User: The target is a DUF4375 domain-containing protein from Campylobacterales.

Target sequence: MDKEELQEARTNPEFLDYLEKTRINAIAARDISALYEVLDSMLILDLDEEKINSVYQTILETSFEKVEIIVNNNQKLTLDDDHMYYIRALYEHGIEKWSYDNFDGAKDLLFVLSNIVEDEILVDSLQVHIIALANKTKLDDFYENEVDLNSCNSEEKYGYFITSFNKEVKSYLEENKTLLKEEYENLKHLLEN

Starting minibinder: MSISRDLSRKIVESLLKQLGVEVEDPEFLEELVDIFERFAEYYGGSKSGVVAIVRFFEKYRER

Co-folded model of the target and the binder:
Amino acid sequence: MDKEELQEARTNPEFLDYLEKTRINAIAARDISALYEVLDSMLILDLDEEKINSVYQTILETSFEKVEIIVNNNQKLTLDDDHMYYIRALYEHGIEKWSYDNFDGAKDLLFVLSNIVEDEILVDSLQVHIIALANKTKLDDFYENEVDLNSCNSEEKYGYFITSFNKEVKSYLEENKTLLKEEYENLKHLLEN
Amino acid sequence: MSISRDLSRKIVESLLKQLGVEVEDPEFLEELVDIFERFAEYYGGSKSGVVAIVRFFEKYRER
């Protein structure tokens, strides 16, 4: 990929028309995978902010609604199909709160997410986040000190999530099990219907 | 936003390398960092911005 390919996409009237039609249809159908394709494309191409905000709001509303339905049916979210996009929406909303130093808001959201997701690697990774947030670690410091950005093992299904760390995860969670137990006792009320 | 420009560049460079994408043009790399920071206004600086960029080009080429 290069600068010329990006500029071509930005000025391609057939592609821009496709994005606009897809945006309208995805909002109406609440089609989460199409909503994300449009959102990501609009952000990359630096398109209209009002339309970007509308797509983002639809993603959040749709995802919270779908998660509530799934949880109320005593099911867990998986990394398959649309479930992955609902997890992405909640996770990234938590990272957004963290980026504004809303440690408690991010912790609450990622705590809930960690209790409704089936995948063990993602659950363990979210608990690493909860430890950092309980200690009020800034997102910059988390990236600098705890995240392994140089990992050669990249699994596509974890592509949107931080799941590679400098410490061995199972051992790190064991070392912090008292803190994690305290967080569960303090936050378990968020798991009530 | 708590993620600095220097950290944003490090994240972009590391994830592009992890995804097997080479960017030799420094000007284009800075544009990708700009895009990542635009994603960060919505996603707080998750790694989704870099993954989304790579997947965008793959899909656009298939059209």

Advisor: The structures and binding effects discussed here are computed, so they are plausible estimates and not measurements.

User: What happens in the first trial, with S2D, F28H and F57Y in the binder?

Advisor: Predicted affinity decreases sharply, so the starting design remains the template. In helix 2, F28 packs against target M1, D2, K3 and L6, whereas histidine reaches only D2 and K3. The new aspartate also brings a negative charge near target D101. Y57 keeps the old packing and adds a hydrogen bond. Lost nonpolar contact and charge repulsion are both plausible causes.

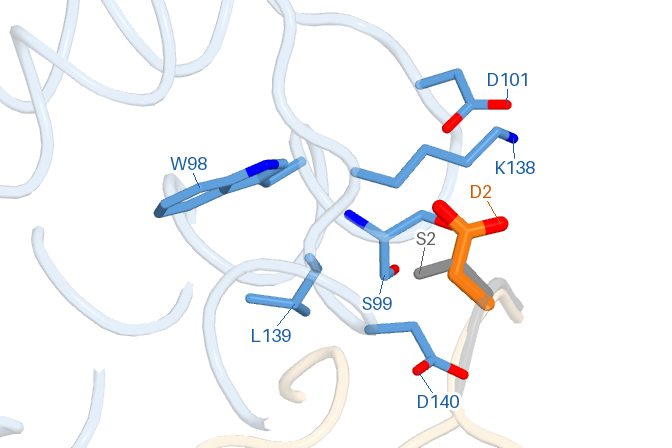
S2D near target S99 and D101, with the old side chain gray, the new one orange and target residues blue. Each close-up shows one of several predicted models, with close polar atoms joined by dashes; only those that persist from model to model count as bonds in the text.

User: What about I3L, Q18N and E41K?

Advisor: The predicted effect is positive, and this becomes the template. Binder E41 only grazes the target, while lysine forms a salt bridge with target E49, which may suit this acidic surface. N18 trades a backbone hydrogen bond with target S151 for packing on C152. L3 keeps isoleucine's packing but loses its hydrogen bond to target D140. No one replacement can be credited.

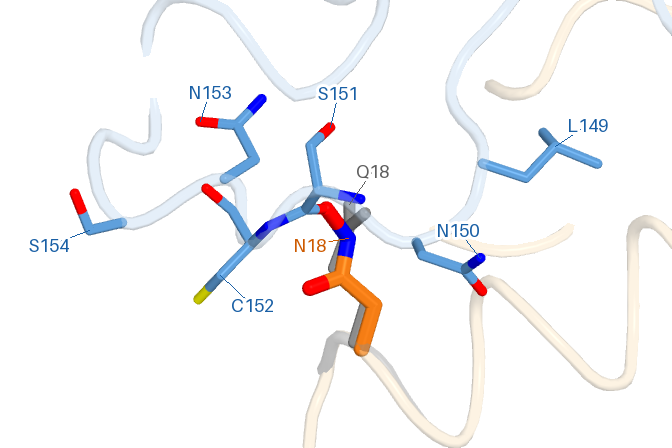
Q18N beside target residues L149 to S154.

User: And L7I, K47A and R55G?

Advisor: They are predicted to be tolerated, with no gain, so the template stays. I7 touches the same target residues as leucine. In helix 3, A47 gives up lysine's contacts with target G159, Y160 and F161, and G55 loses those with E156 and Y160. Neither long side chain seems essential.

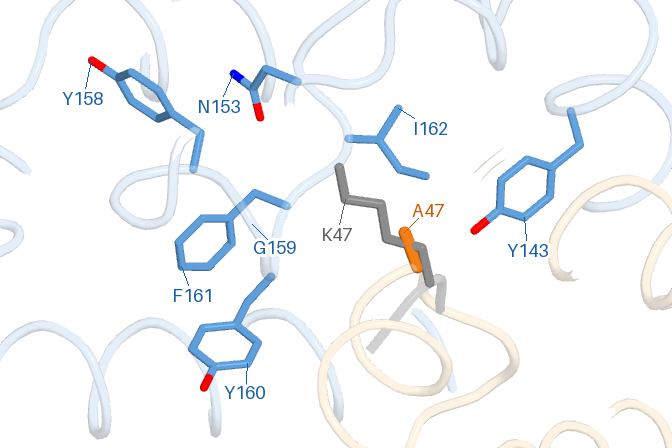
K47A with target Y143 and Y158 to I162.

User: How do S14K, L19Y and K47I fare?

Advisor: The modelled interaction gets stronger, and all three carry forward. In helix 1, K14 keeps its contact with target L149 and adds a hydrogen bond to N150, while Y19 reaches N153, where leucine has no steady contact. I47 packs against target Y143, Y160, F161 and I162. Isoleucine suits that largely nonpolar patch, though the gain may come from any of the three.

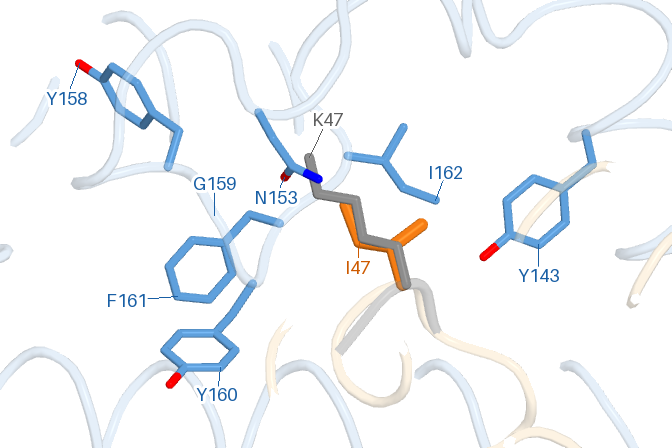
K47I among target Y143, Y160, F161 and I162.

User: What do A52S and R55G do?

Advisor: Predicted affinity holds about level, and neither is kept. Binder A52 rests against target D40, and serine adds hydrogen bonds to D40 and R88. G55 loses the salt bridge to target E156. The effects may cancel, or both may be small.

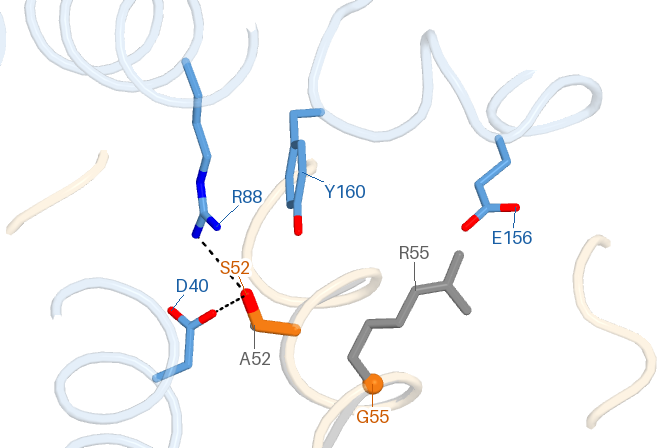
A52S and R55G with target D40, R88, E156 and Y160.

User: Next, I53N, F56Y and F57Q?

Advisor: This is a far poorer predicted binder, so the template stands. All three make helix 3 more polar. N53 hardly reaches target M1 and I44, where isoleucine packs. Y56 loses target A9 and L45 while gaining M1, and Q57 loses E5 and L6 despite a new hydrogen bond to M1. This surface probably needs close hydrophobic packing.

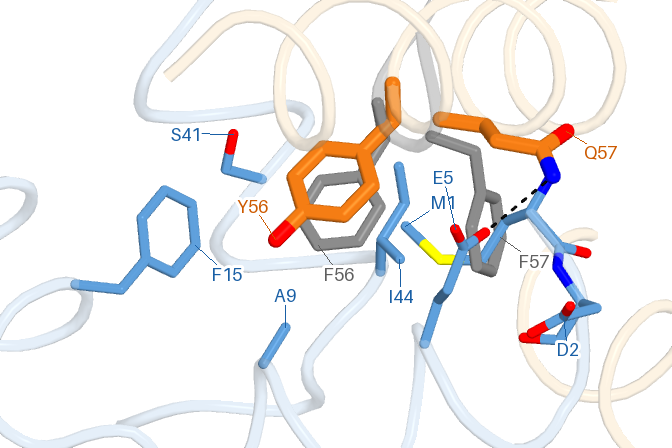
F56Y and F57Q with target M1, E5, A9, F15 and I44.

User: What follows from Y19F, E31L and R61S?

Advisor: The predicted effect is neutral, leaving the template as it is. F19 shifts from target N153 to S154. L31 exchanges contact with target L6 and a salt bridge to R10 for packing on K3, and S61 loses the salt bridge to target E5. These ion pairs appear dispensable, perhaps because water competes for them.

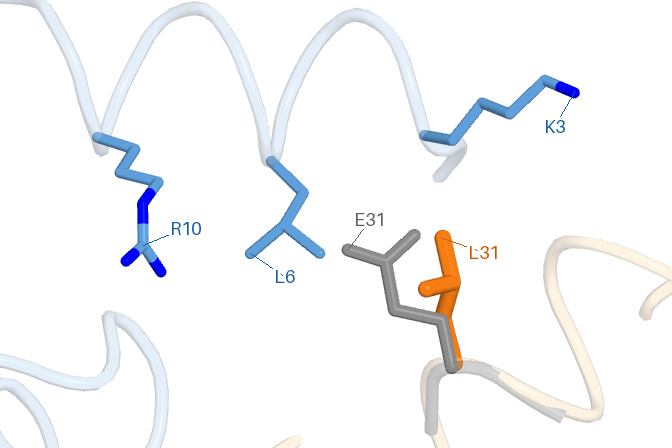
E31L near target K3, L6 and R10.

User: And K41R with I47T?

Advisor: The pair is predicted to be tolerated but is not adopted. R41 lacks lysine's salt bridge to target E49. T47 replaces isoleucine's nonpolar packing with a hydrogen bond to the backbone of target G159. The contacts alone don't explain why these losses cost so little.

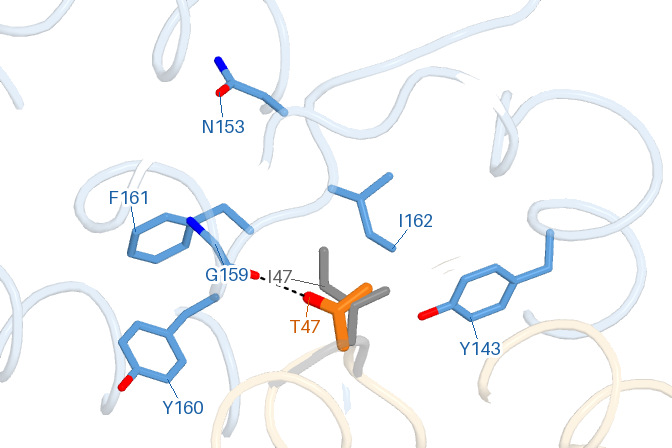
I47T with target Y143 and G159 to I162.

User: What about S2P and F39M?

Advisor: Together they are predicted to be advantageous, giving a new template. Binder P2, like serine, only brushes target S99 and D140. In helix 2, M39 keeps phenylalanine's packing on target L43 and I44 but no longer touches D40. The contacts offer no clear reason, though flexible methionine may fit better, or proline may steady the binder's opening loop.

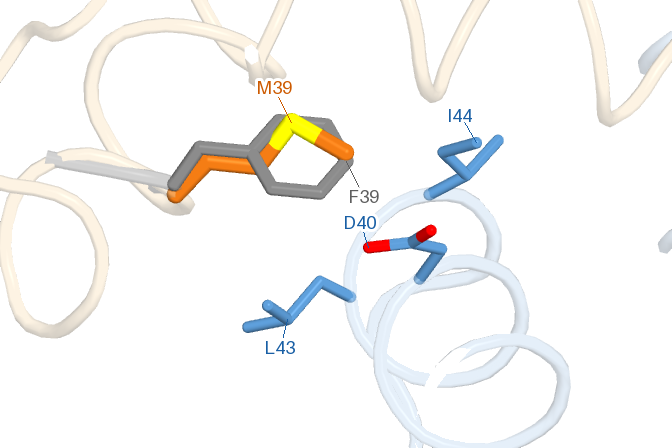
F39M beside target D40, L43 and I44.

User: How do V21L and G45I turn out?

Advisor: Predicted affinity decreases, so both are dropped. Binder L21 touches target M1 just as valine does. I45, in the loop between helices 2 and 3, adds packing on target S99, L139 and Y143, but binder L3 loses its hold on L139 and Y143. The larger side chain may displace its neighbour or strain a turn that suits glycine.

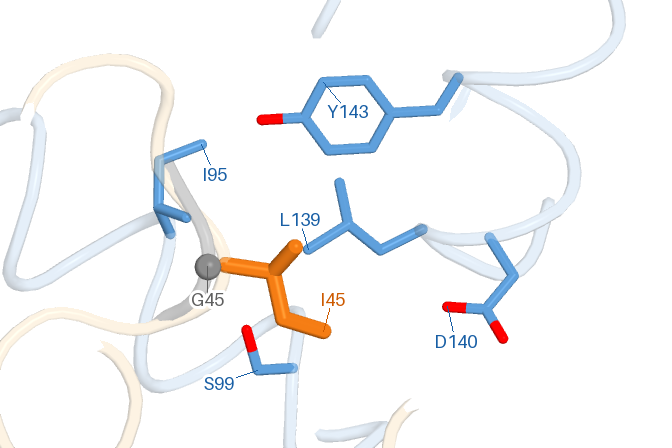
G45I near target S99, L139 and Y143.

User: And I11L with R38Q?

Advisor: The modelled interaction is about unchanged, as is the template. Binder L11 preserves the packing on target Y143 and L149. Q38 loses arginine's salt bridge to target D46 and its hydrogen bonds to the backbone of L43 and I44. It also removes a positive charge near target R10, which may compensate.

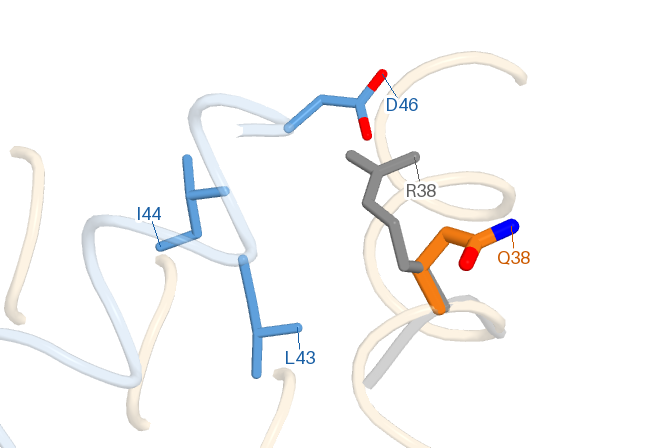
R38Q with target L43, I44 and D46.

User: What is the result of Y42L, G44T and R55G?

Advisor: The predicted effect is strongly negative, and the template is retained. Binder Y42 packs on target L43, I52 and Y56 and hydrogen bonds to N53 and Y56. Leucine keeps only the packing on L43 and Y56. T44, like glycine, makes little contact but could distort the loop. G55 loses target E156 and Y160, yet it is tolerated in earlier trials, so the other two are likelier causes.

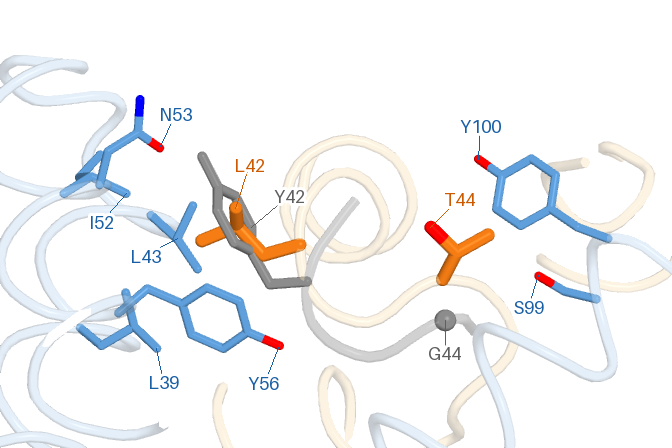
Y42L and G44T with target L43, I52, N53, Y56 and S99.

User: What about M1S, Y19R and I47F?

Advisor: This is an equally good predicted binder, near enough, so nothing carries forward. Binder S1 keeps the backbone hydrogen bond to target S99, which needs no particular side chain. R19 moves from target N153 to S154. F47 extends isoleucine's packing to target L149 and C152, suggesting spare room that offers little reward.

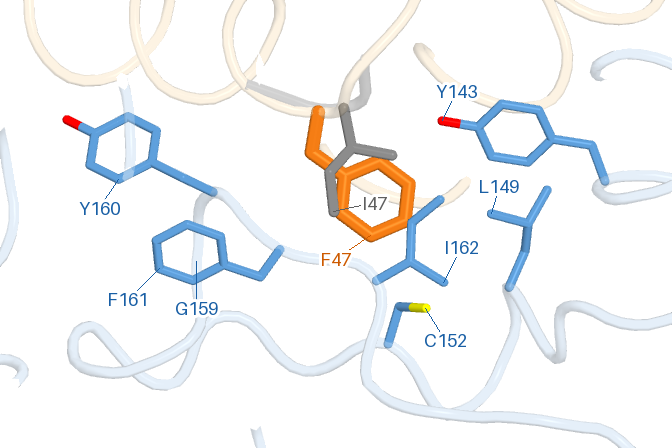
I47F among target Y143, L149, C152, Y160 and F161.

User: And K14E, D25H and R38E?

Advisor: Predicted affinity barely moves, and the template stays. Binder E14 still packs on target L149 but loses the hydrogen bond to N150. H25 loses a marginal contact with target K3. E38 has no steady contact, giving up the salt bridge to target D46. Even charge reversal seems acceptable at binder positions 14 and 38.

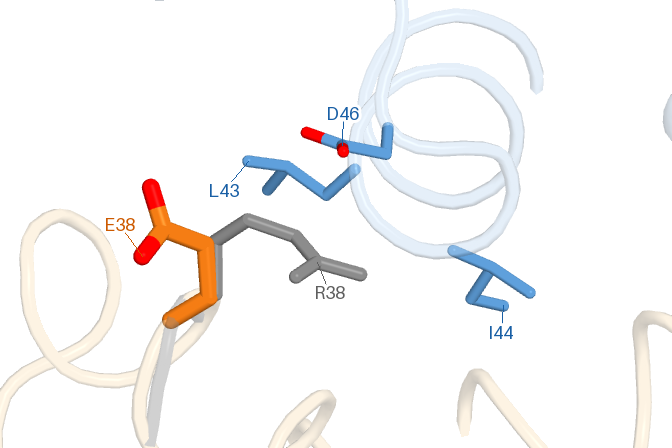
R38E near target L43, I44 and D46.

User: How about I11K and M39H?

Advisor: They are predicted to be severely damaging and are discarded. Binder K11 still lies against target Y143 and L149, and H39 keeps L43 and I44 while adding D40, so the contacts don't explain the drop. A likely cost is burying charged or polar groups against hydrophobic surfaces, at either site or both.

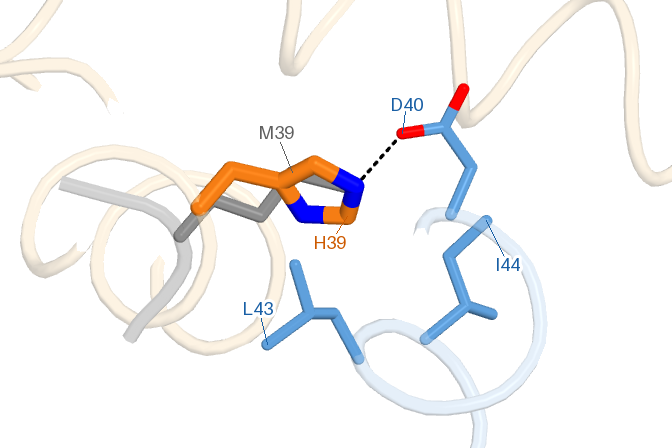
M39H beside target D40, L43 and I44.

User: What do S8N and R61S do?

Advisor: Their predicted effect is negligible, so the template is unchanged. Neither residue at binder position 8 contacts the target steadily. S61 again loses the salt bridge to target E5, supporting the idea that it contributes little.

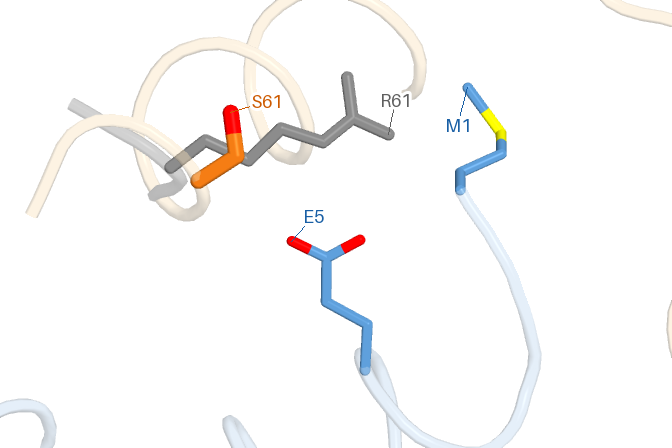
R61S with target M1 and E5.

User: Which design is best overall, and what does this target want?

Advisor: The best carries S2P, I3L, S14K, Q18N, L19Y, F39M, E41K and K47I. It is a much better predicted binder than the start, with a confidently modelled interface.

Final sequence: MPLSRDLSRKIVEKLLKNYGVEVEDPEFLEELVDIFERMAKYYGGSISGVVAIVRFFEKYRER

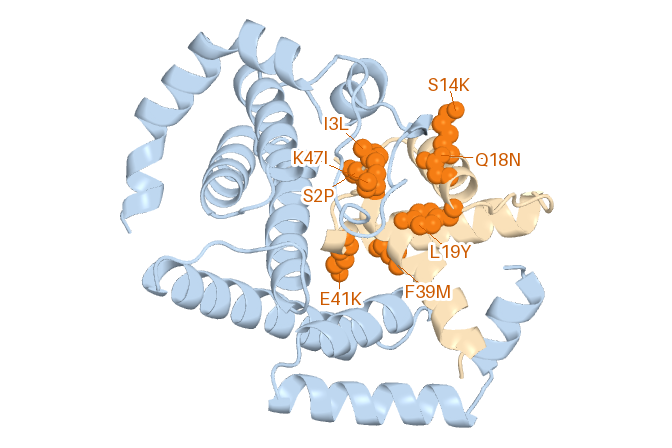
The final complex, with the target pale blue, the binder pale orange and side chains that differ from the start as orange spheres.

The predictions favor hydrophobic coverage, although grouped replacements leave each position's share uncertain. Binder F28, I53, F56 and F57 cover the patch formed by target M1, L6, A9, F15 and I44. Methionine suits binder position 39, against target L43 and I44, and isoleucine or leucine suits position 11, against target Y143 and L149. Tyrosine at binder position 42 provides both packing and a hydrogen bond to target N53.

Binder positions 19 and 47 accept varied side chains, and the salt bridges from 31, 38, 55 and 61 appear optional. The predictions argue against polar residues at the hydrophobic sites, a negative charge near target D101, a smaller side chain at binder position 42, and bulk in place of binder G44 and G45.